Client: This site on a DUF1934 domain-containing protein from Bacillota mixes exposed strand backbone, acidic side chains and greasy patches. How does a minibinder cover the grease without stranding the charges?

Target: MNNIKMKITTVQTVDDAGNEDIIELVTEASMEHEHDYIIVNYDESDITESKGTRTRLKIYKDRLIVTKVGTLSSRMEFEENKSYSNLYTTPYGNFDLNFNTIAYKNGLDEHGKGTISIEYRIIFSGSEESYNKMIIDIF

Starting binder: MSEKSRSKDITIEKDGTVITASATADDDGYVDVYINIWDPDNGQEFRIRFRVRPSGGFVEIIAFILKIIIFLIL

This is the structural model for those sequences.
Amino acid sequence: MNNIKMKITTVQTVDDAGNEDIIELVTEASMEHEHDYIIVNYDESDITESKGTRTRLKIYKDRLIVTKVGTLSSRMEFEENKSYSNLYTTPYGNFDLNFNTIAYKNGLDEHGKGTISIEYRIIFSGSEESYNKMIIDIF
Amino acid sequence: MSEKSRSKDITIEKDGTVITASATADDDGYVDVYINIWDPDNGQEFRIRFRVRPSGGFVEIIAFILKIIIFLIL
Repeated sequence: MNNIKMKITTVQTVDDAGNEDIIELVTEASMEHEHDYIIVNYDESDITESKGTRTRLKIYKDRLIVTKVGTLSSRMEFEENKSYSNLYTTPYGNFDLNFNTIAYKNGLDEHGKGTISIEYRIIFSGSEESYNKMIIDIF
Repeated sequence: MSEKSRSKDITIEKDGTVITASATADDDGYVDVYINIWDPDNGQEFRIRFRVRPSGGFVEIIAFILKIIIFLIL
């Protein structure tokens, strides 16, 4: 188990003009190597109203699983050409989200350092759809 | 351009956490919002950039709130 730094950048395209919303988190995290995957854990910030929530990333060669446990509870899977639905429970309400993964690229080296990129769509309650790219950099 | 100088900035510090926010209006009717949050307790820094159309009314406000909530999910 090693202490690492991780940057997660999410870019969401919001209109036909190519305007983009960007959310970036830089955090200290812990990394653990397993036989077929890498585990990364970090605690959620008080700022996000998710204090008491721990986020775990299971990083496989061909998929990513993100689990939040505690004050928030959710599970998201990203596997190329697959869709998963989840009810995301928050202090502000429950949200039904469908994640459709377009592409998954695992660029981590043998030490777990490098970049993971994920292209996906979110279909939010009914018909609103967003295009998203997530970049995970591990240092 | 003088239109790009239409910006407002705030800085808030509480218990060691620093929040800076700025909003800049551009010529096509959108507002660029930048938020930086430094949280030393978790060694975390959030940087958020998004665009909103103030004339969009209720739908744009709801979309903005949902974007923040979606970030909290991920």

Consultant: The structures and outcomes we discuss are all computed, and none is measured. Initially, the binder's fourth strand pairs with target Ile22, Glu24 and Val26, while its helix and tail reach toward target Phe124 and Met76. Each variant changes the binder and is compared with the parent, the best design so far.

Client: Would Q44W, I73Q and L74N together mature affinity?

Consultant: No, predicted affinity stays about flat, so the parent stands. Binder Trp44 trades glutamine's hydrogen bonds to target Thr27 and Asp43 for packing on Ser45, Ile47 and Thr48. The polar tail loses hydrophobic contacts, but binder Asn74 makes backbone hydrogen bonds to target Tyr42 and Lys68. Gains and losses may cancel.

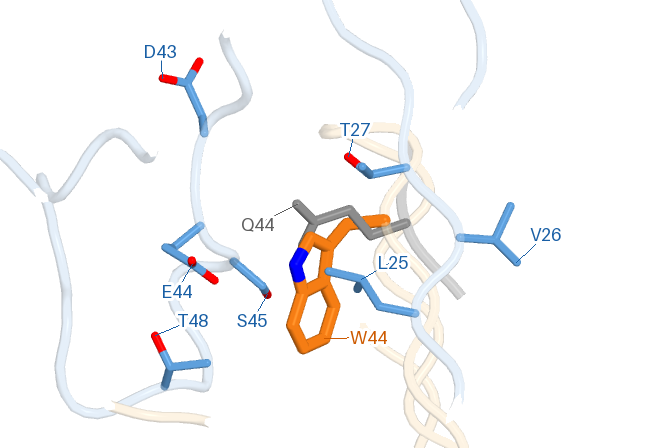
Q44W near target Leu25, Thr27 and Ser45, with the old side chain gray, the new one orange and target residues blue. Throughout, dashed lines are the polar contacts of just the one model drawn; some don't hold up in repeat predictions, and the text doesn't count them.

Client: Estimate whether D15N, G43R and L72F improve, impair or maintain binding.

Consultant: They likely improve it, and this becomes the parent. Binder Arg43 forms a salt bridge with target Glu28, which glycine only grazes. Binder Phe72 rests on target Thr48 as leucine does, and position 15 stays off the interface. The charge pair is a plausible contributor, though it isn't tested alone.

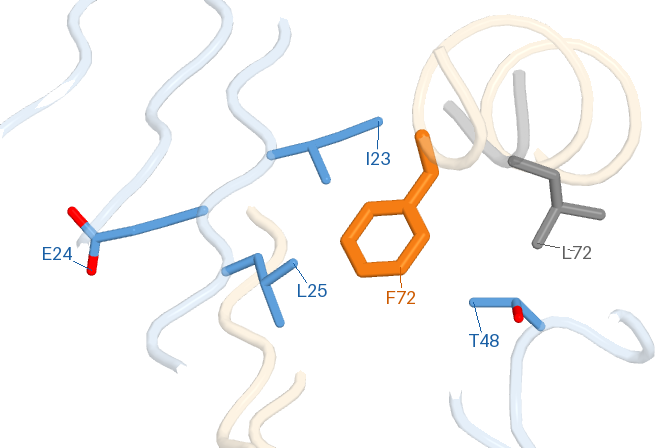
L72F beside target Ile23, Leu25 and Thr48.

Client: True or false: R51A, I73T and L74Q would cost some binding.

Consultant: True, binding is predicted to drop, so we keep the parent. Binder Ala51 cannot make arginine's hydrogen bond to target Asn19. Binder Thr73 gains contact with target Lys68 and Tyr88, but binder Gln74 gives up leucine's packing on target Tyr88 and Phe99. The new polar contacts apparently fail to compensate.

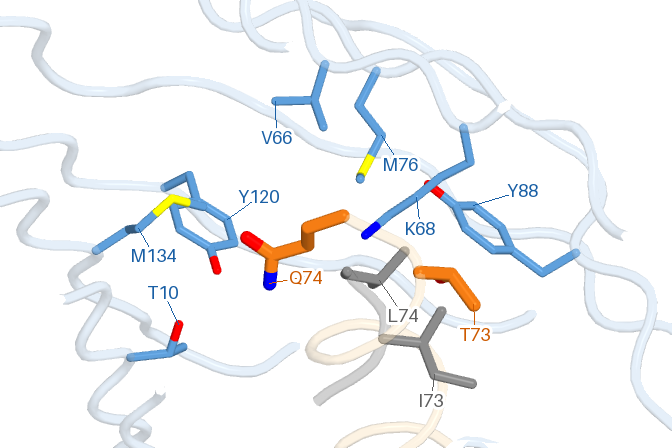
L74Q and I73T near target Lys68, Met76 and Tyr88.

Client: Which binds more tightly, the parent or a variant with N42I, F46I and I68F?

Consultant: The variant, by prediction, and it becomes the parent. Binder Ile42 replaces a hydrogen bond to target Glu44's backbone with packing on Asp43 and Ser45. Binder Ile46 keeps only target Leu25, and binder Phe68 leaves target Ile23. The binder also repositions, and these contacts don't readily explain the gain.

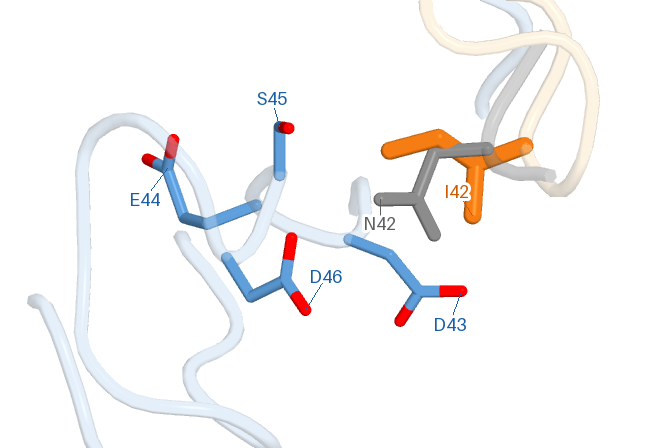
N42I against target Asp43, Glu44 and Ser45.

Client: Are I37L, F50Y and I73V affinity-maturing?

Consultant: No, modelled affinity is about level, and the parent stays. Despite a shift in pose, binder Leu37 still meets target Ile47, and binder Tyr50 still meets target Asp21. Binder Val73 touches target Leu72, where isoleucine has only glancing contacts elsewhere. These conservative changes largely preserve the chemistry.

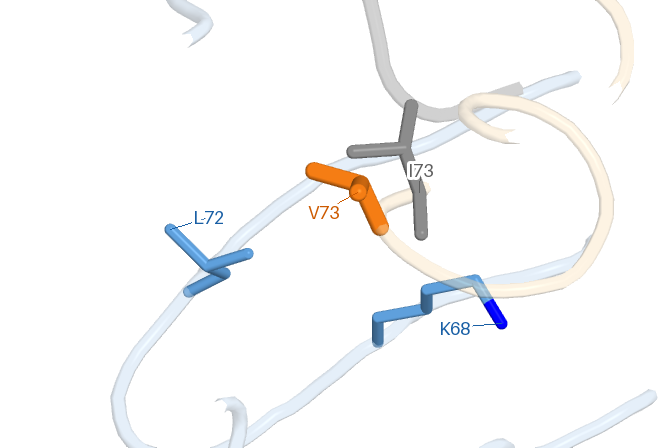
I73V near target Lys68 and Leu72, with the old binder overlaid on the new pose.

Client: What is your estimate for Q44W, R47D and K67A?

Consultant: They likely impair binding severely, and we drop them. No reliable complex emerges, so I can only reason from the parent. There, binder Arg47 pairs with target Glu24, which would repel aspartate. Binder Gln44's hydrogen bonds would also go, although an earlier variant tolerates tryptophan there. Binder Lys67 has little contact to lose.

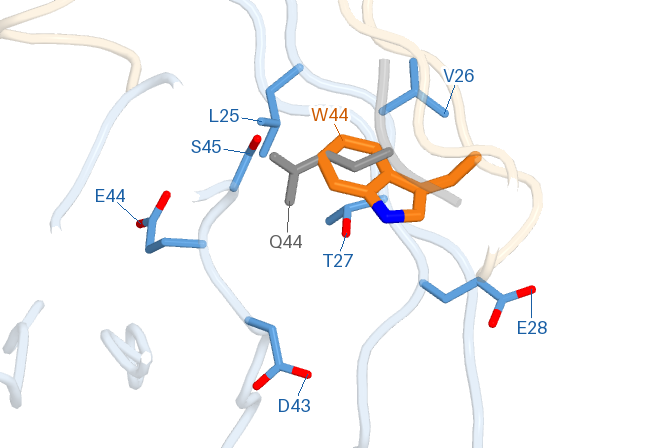
Q44W near target Leu25, Thr27 and Asp43, overlaid on the parent's pose.

Client: True or false: D39E, Q44R and F68N would sacrifice binding.

Consultant: True, the predicted loss is large, and the parent remains. Yet binder Glu39 keeps the hydrogen bond to target Ser45, binder Arg44 keeps those to target Thr27 and Asp43, and binder Asn68 replaces a residue with no steady contact. Some packing on target Asp43, Ser45 and Ile47 disappears, hardly explaining so large a fall.

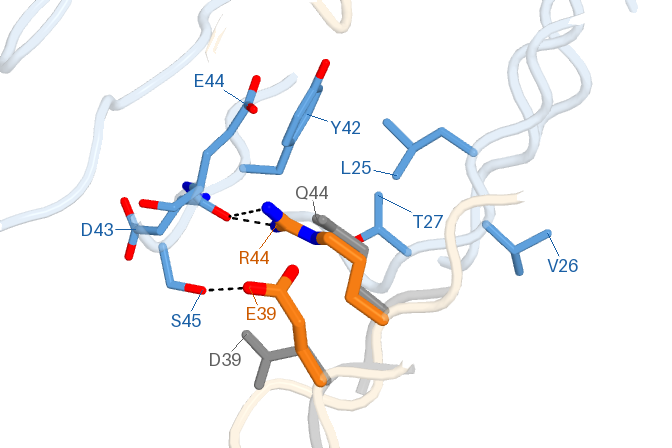
Q44R and D39E near target Thr27, Asp43 and Ser45.

Client: Compare K67E, I70K and I73K with the parent. Which holds tighter?

Consultant: The variant, by a wide predicted margin, so it is the new parent. Where isoleucine only brushes the target, binder Lys73 lays its carbon chain on target Ile23, Leu25 and Thr48 and forms salt bridges with Glu44 and Glu49, despite target Lys68 nearby. Lysine suits such a border between grease and acid. Binder Lys70 gains target Thr48, while binder Glu67 makes no lasting contact. The pose shifts too, bringing binder Phe71 onto target Tyr88 and Thr90, so the credit belongs to the set.

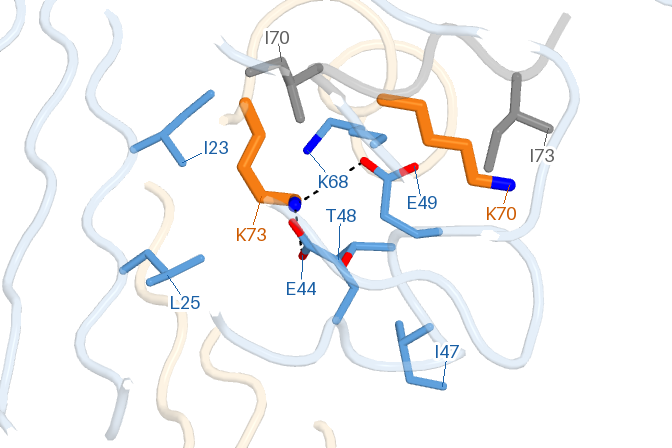
I73K and I70K near target Glu44, Thr48 and Glu49, with the old binder overlaid on the new pose.

Client: Would I19L, R43N and Q44N count as affinity-maturing?

Consultant: No, predicted affinity erodes sharply, with no dependable pose, and we keep the parent. The changes alter binder Ile19's contact with target Ile47 and remove the salt bridge to target Glu28. The shorter binder Asn44 may also fall short of target Thr27 and Asp43.

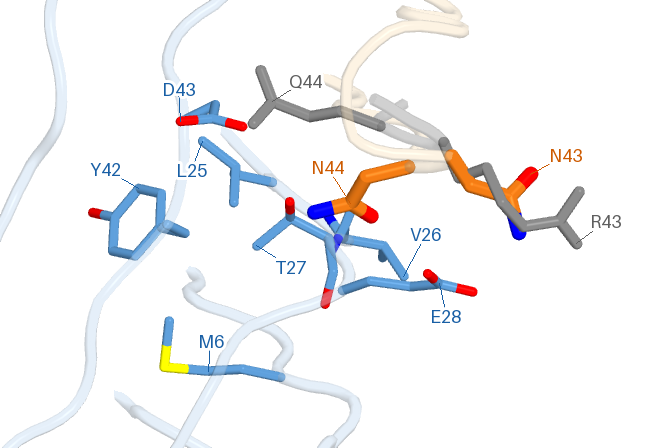
Q44N and R43N near target Thr27, Glu28 and Asp43, overlaid on the parent's pose.

Client: Do T17V, Q44R and F72Y improve, impair or maintain binding?

Consultant: They likely impair it greatly and are discarded. The placement is too uncertain to read. In the parent, binder Thr17 only grazes the target, but binder Phe72 sits against target Gln12, Ile122 and Phe124, where an added hydroxyl might fit poorly. Replacing binder Gln44 is another suspect.

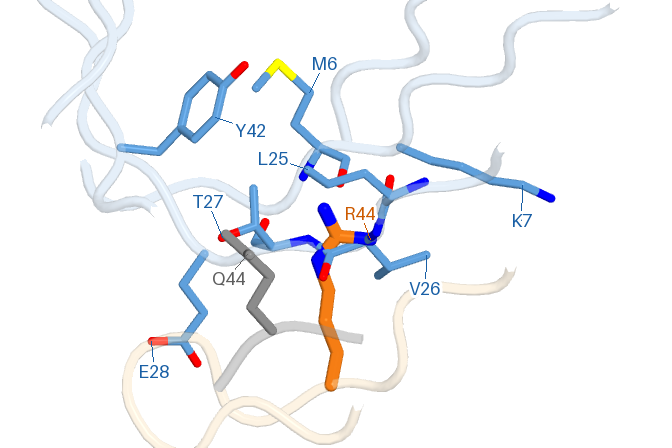
Q44R near target Leu25, Thr27 and Glu28, overlaid on the parent's pose.

Client: True or false: F50L, R51M and K70Y would give up some binding.

Consultant: True, much of the predicted binding goes, so the parent stays. Binder Leu50 loses target Ile23, while binder Met51 keeps its backbone bond to target Asp21. Binder Tyr70 leaves target Thr48 for Met76, Asn86 and Tyr88. The binder moves, and its Ile37 loses target Ile47. The ring's new contacts may come at the expense of the wider fit.

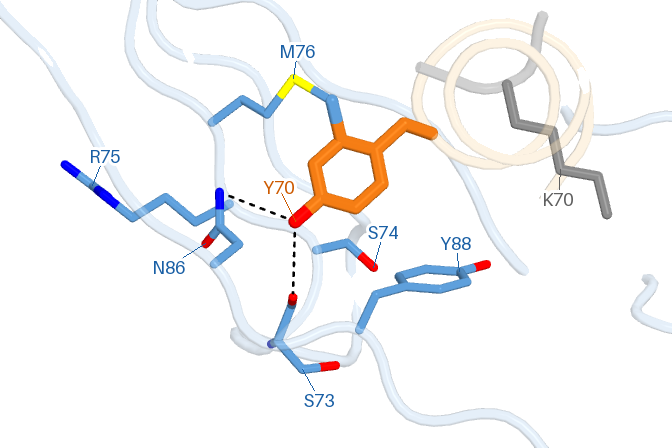
K70Y near target Met76, Asn86 and Tyr88, with the old binder overlaid on the new pose.

Client: Which is tighter, the parent or R43H, R49Y and L74Y?

Consultant: The parent, by far in the predictions, and it stays. The variant finds no convincing pose. In the parent, binder Leu74 nestles among target Ile8, Val66, Met76 and Met134, where tyrosine may be too bulky and polar. Binder His43 would probably weaken the pairing with target Glu28, while binder Arg49's bond to target Ile22 uses only backbone.

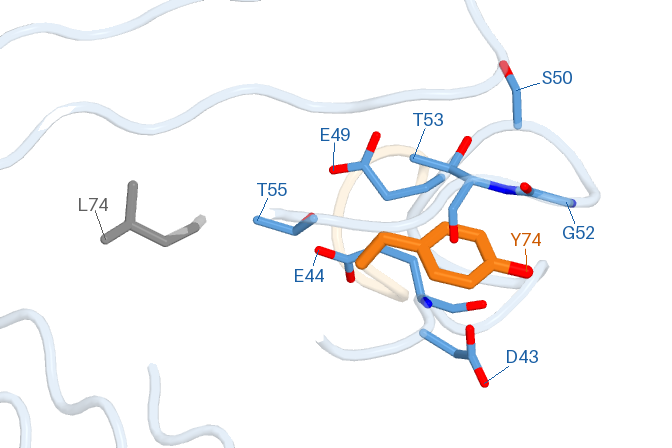
L74Y near target Glu44, Glu49 and Thr55, overlaid on the parent's pose.

Client: Would F50K, K70F and L74V mature affinity?

Consultant: No, computed affinity falls steeply, and the parent holds. Binder Lys50 gains a salt bridge to target Asp21 but loses Ile23. In a shifted pose, binder Phe70 moves from target Thr48 to Met76, Phe78, Phe99 and Met134, while binder Val74 retains only target Met76. The ring seems a poor substitute for the leucine anchor.

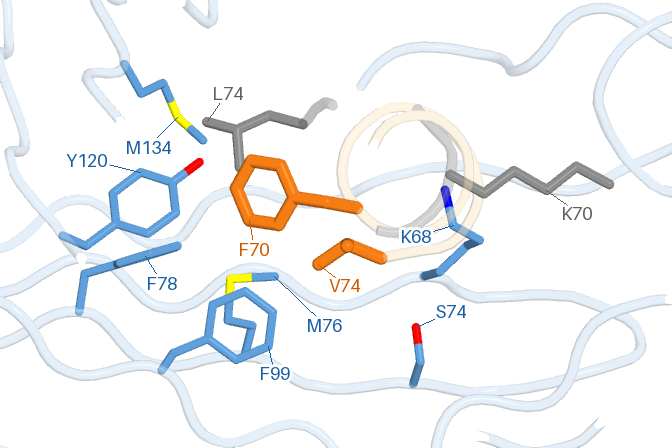
L74V and K70F near target Met76, Phe99 and Met134, with the old binder overlaid on the new pose.

Client: How would you estimate F50I, F68L and L74S?

Consultant: They likely impair binding badly and aren't kept. Binder Ser74 only skims the target, losing leucine's packing and backbone hydrogen bonds. Binder Ile50 loses target Ile23, and binder Leu68 makes no steady contact. The binder's helix also lets go of target Thr90 and Ile122, suggesting that the tail helps seat it.

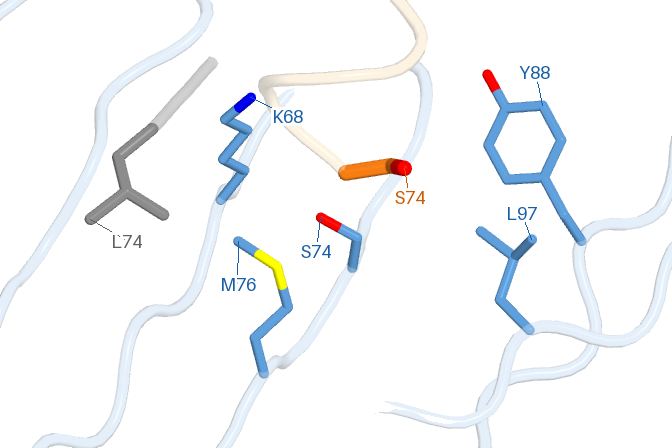
L74S near target Lys68, Met76 and Tyr88, with the old binder overlaid on the new pose.

Client: True or false: R43L, Q44N and L74E would cost binding.

Consultant: True, the predicted cost is heavy, and we retain the parent. With no trustworthy pose, the reasons are inferred. Binder Leu43 cannot form a salt bridge with target Glu28, binder Asn44 shortens a hydrogen-bonding side chain, and binder Glu74 would bring charge into a greasy pocket.

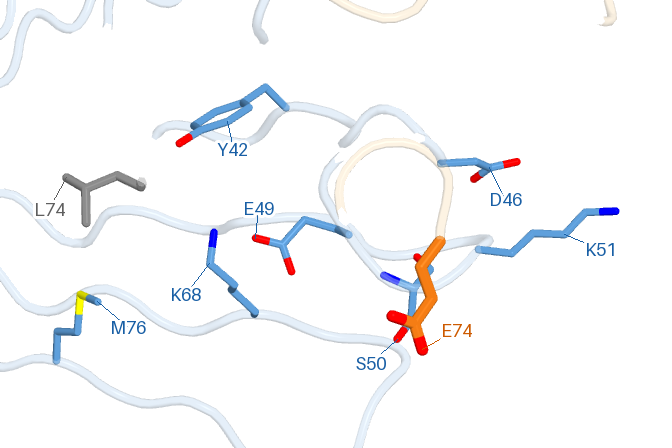
L74E near target Tyr42, Glu49 and Lys68, overlaid on the parent's pose.

Client: Between the parent and Y30F, I37V and K73Y, which binds more tightly?

Consultant: The parent is predicted to, and it stays. Binder Tyr73 hydrogen-bonds to target Gln12 but forfeits the salt bridges to Glu44 and Glu49, while binder Phe72 loses target Gln12 and Ile122. Binder Val37 still touches target Ile47, and position 30 has little contact either way, so the lost charge is my main suspect.

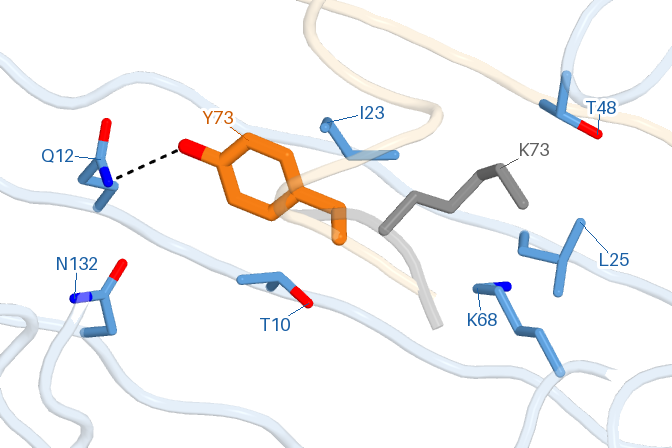
K73Y near target Thr10, Gln12 and Ile23.

Client: Do I37V, R43Y and L74F mature affinity?

Consultant: No, they are expected to erode it greatly, leaving the parent in place. Binder Val37 keeps target Ile47, and binder Tyr43 touches target Glu28 without a salt bridge. Binder Phe74 reaches target Phe78 but loses Ile8 and the backbone bond to Lys68. Shape may matter here as well as greasiness.

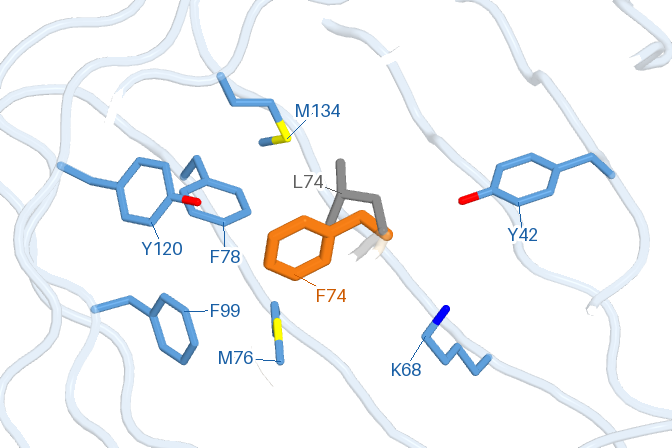
L74F among target Tyr42, Met76, Phe78 and Met134.

Client: Estimate the effect of R43G, R49K and K70F.

Consultant: They likely impair binding markedly, so the parent continues. Binder Gly43 swaps the salt bridge to target Glu28 for a backbone bond, and binder Lys49 adds a bond to target Glu20's backbone. Binder Phe70 leaves target Thr48 for Met76. Again, an aromatic at this position accompanies a displaced binder, whose Ile37 loses target Ile47.

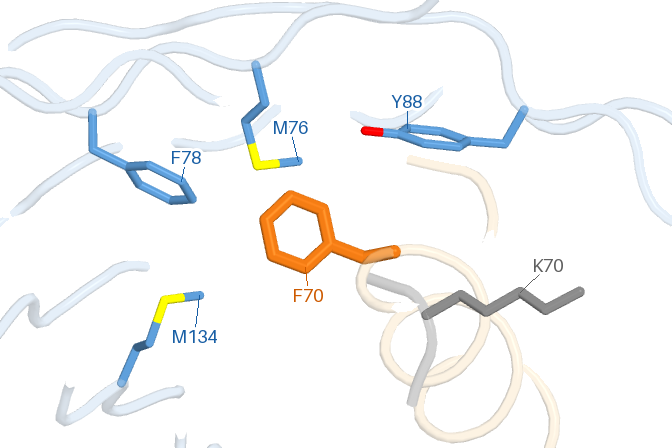
K70F near target Met76, Phe78 and Tyr88, with the old binder overlaid on the new pose.

Client: True or false: R43N, R49K and F50K would cost binding.

Consultant: False; predicted binding is about the same, and the parent stays. Binder Asn43 hydrogen-bonds to target Glu28, binder Lys49 bonds to target Glu20's backbone, and binder Lys50 trades target Ile23 for a salt bridge with Asp21. So the binder's Arg43, Arg49 and Phe50 are replaceable, at least together, which points toward the accompanying changes in earlier losses.

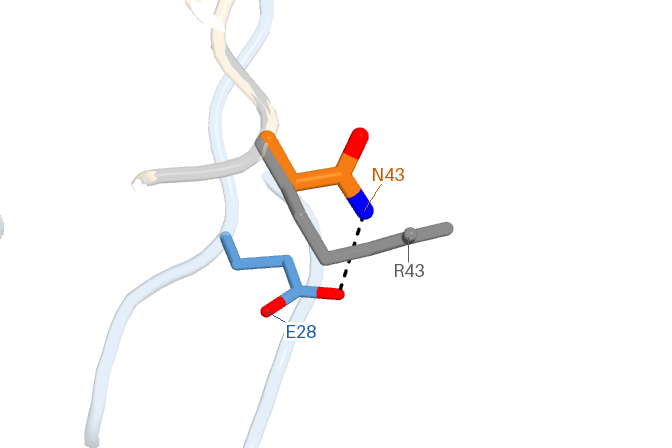
R43N beside target Glu28.

Client: Which design comes out best overall?

Consultant: The one combining D15N, G43R and L72F, then N42I, F46I and I68F, then K67E, I70K and I73K. It is predicted to bind far better than the start, with a confidently modelled interface.

Final binder: MSEKSRSKDITIEKNGTVITASATADDDGYVDVYINIWDPDIRQEIRIRFRVRPSGGFVEIIAFILEFIKFFKL

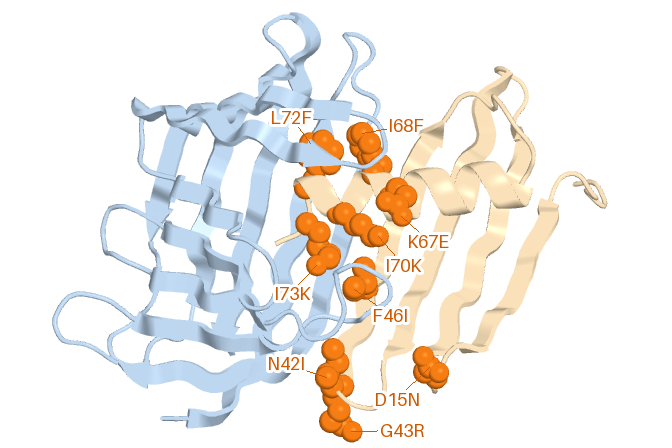
The final complex, with the target pale blue, the binder pale orange and side chains differing from the start as orange spheres.

Client: So what does this target want from a binder?

Consultant: The predictions favor a strand paired with target Ile22, Glu24 and Val26, carrying binder Gln44 to hydrogen-bond with target Thr27 and Asp43, and binder Arg47 opposite target Glu24. Binder positions 43 and 50 have more latitude in how they meet target Glu28 and Asp21. Aliphatic side chains at binder 19 and 37 cover target Ile47, and binder Ile46 covers target Leu25.

At the helix end, they favor binder Lys70 on target Thr48, Phe71 on target Tyr88, and Phe72 on target Ile122 and Phe124. Binder Lys73 spans grease and acid to reach target Glu44 and Glu49, and binder Leu74 fills the pocket by target Val66, Met76 and Met134.

In this final arrangement, they argue against aromatics at binder 70 or 73, an acid at 47, and replacing Gln44 or Leu74. Because the changes come in groups, each single-position preference remains an inference.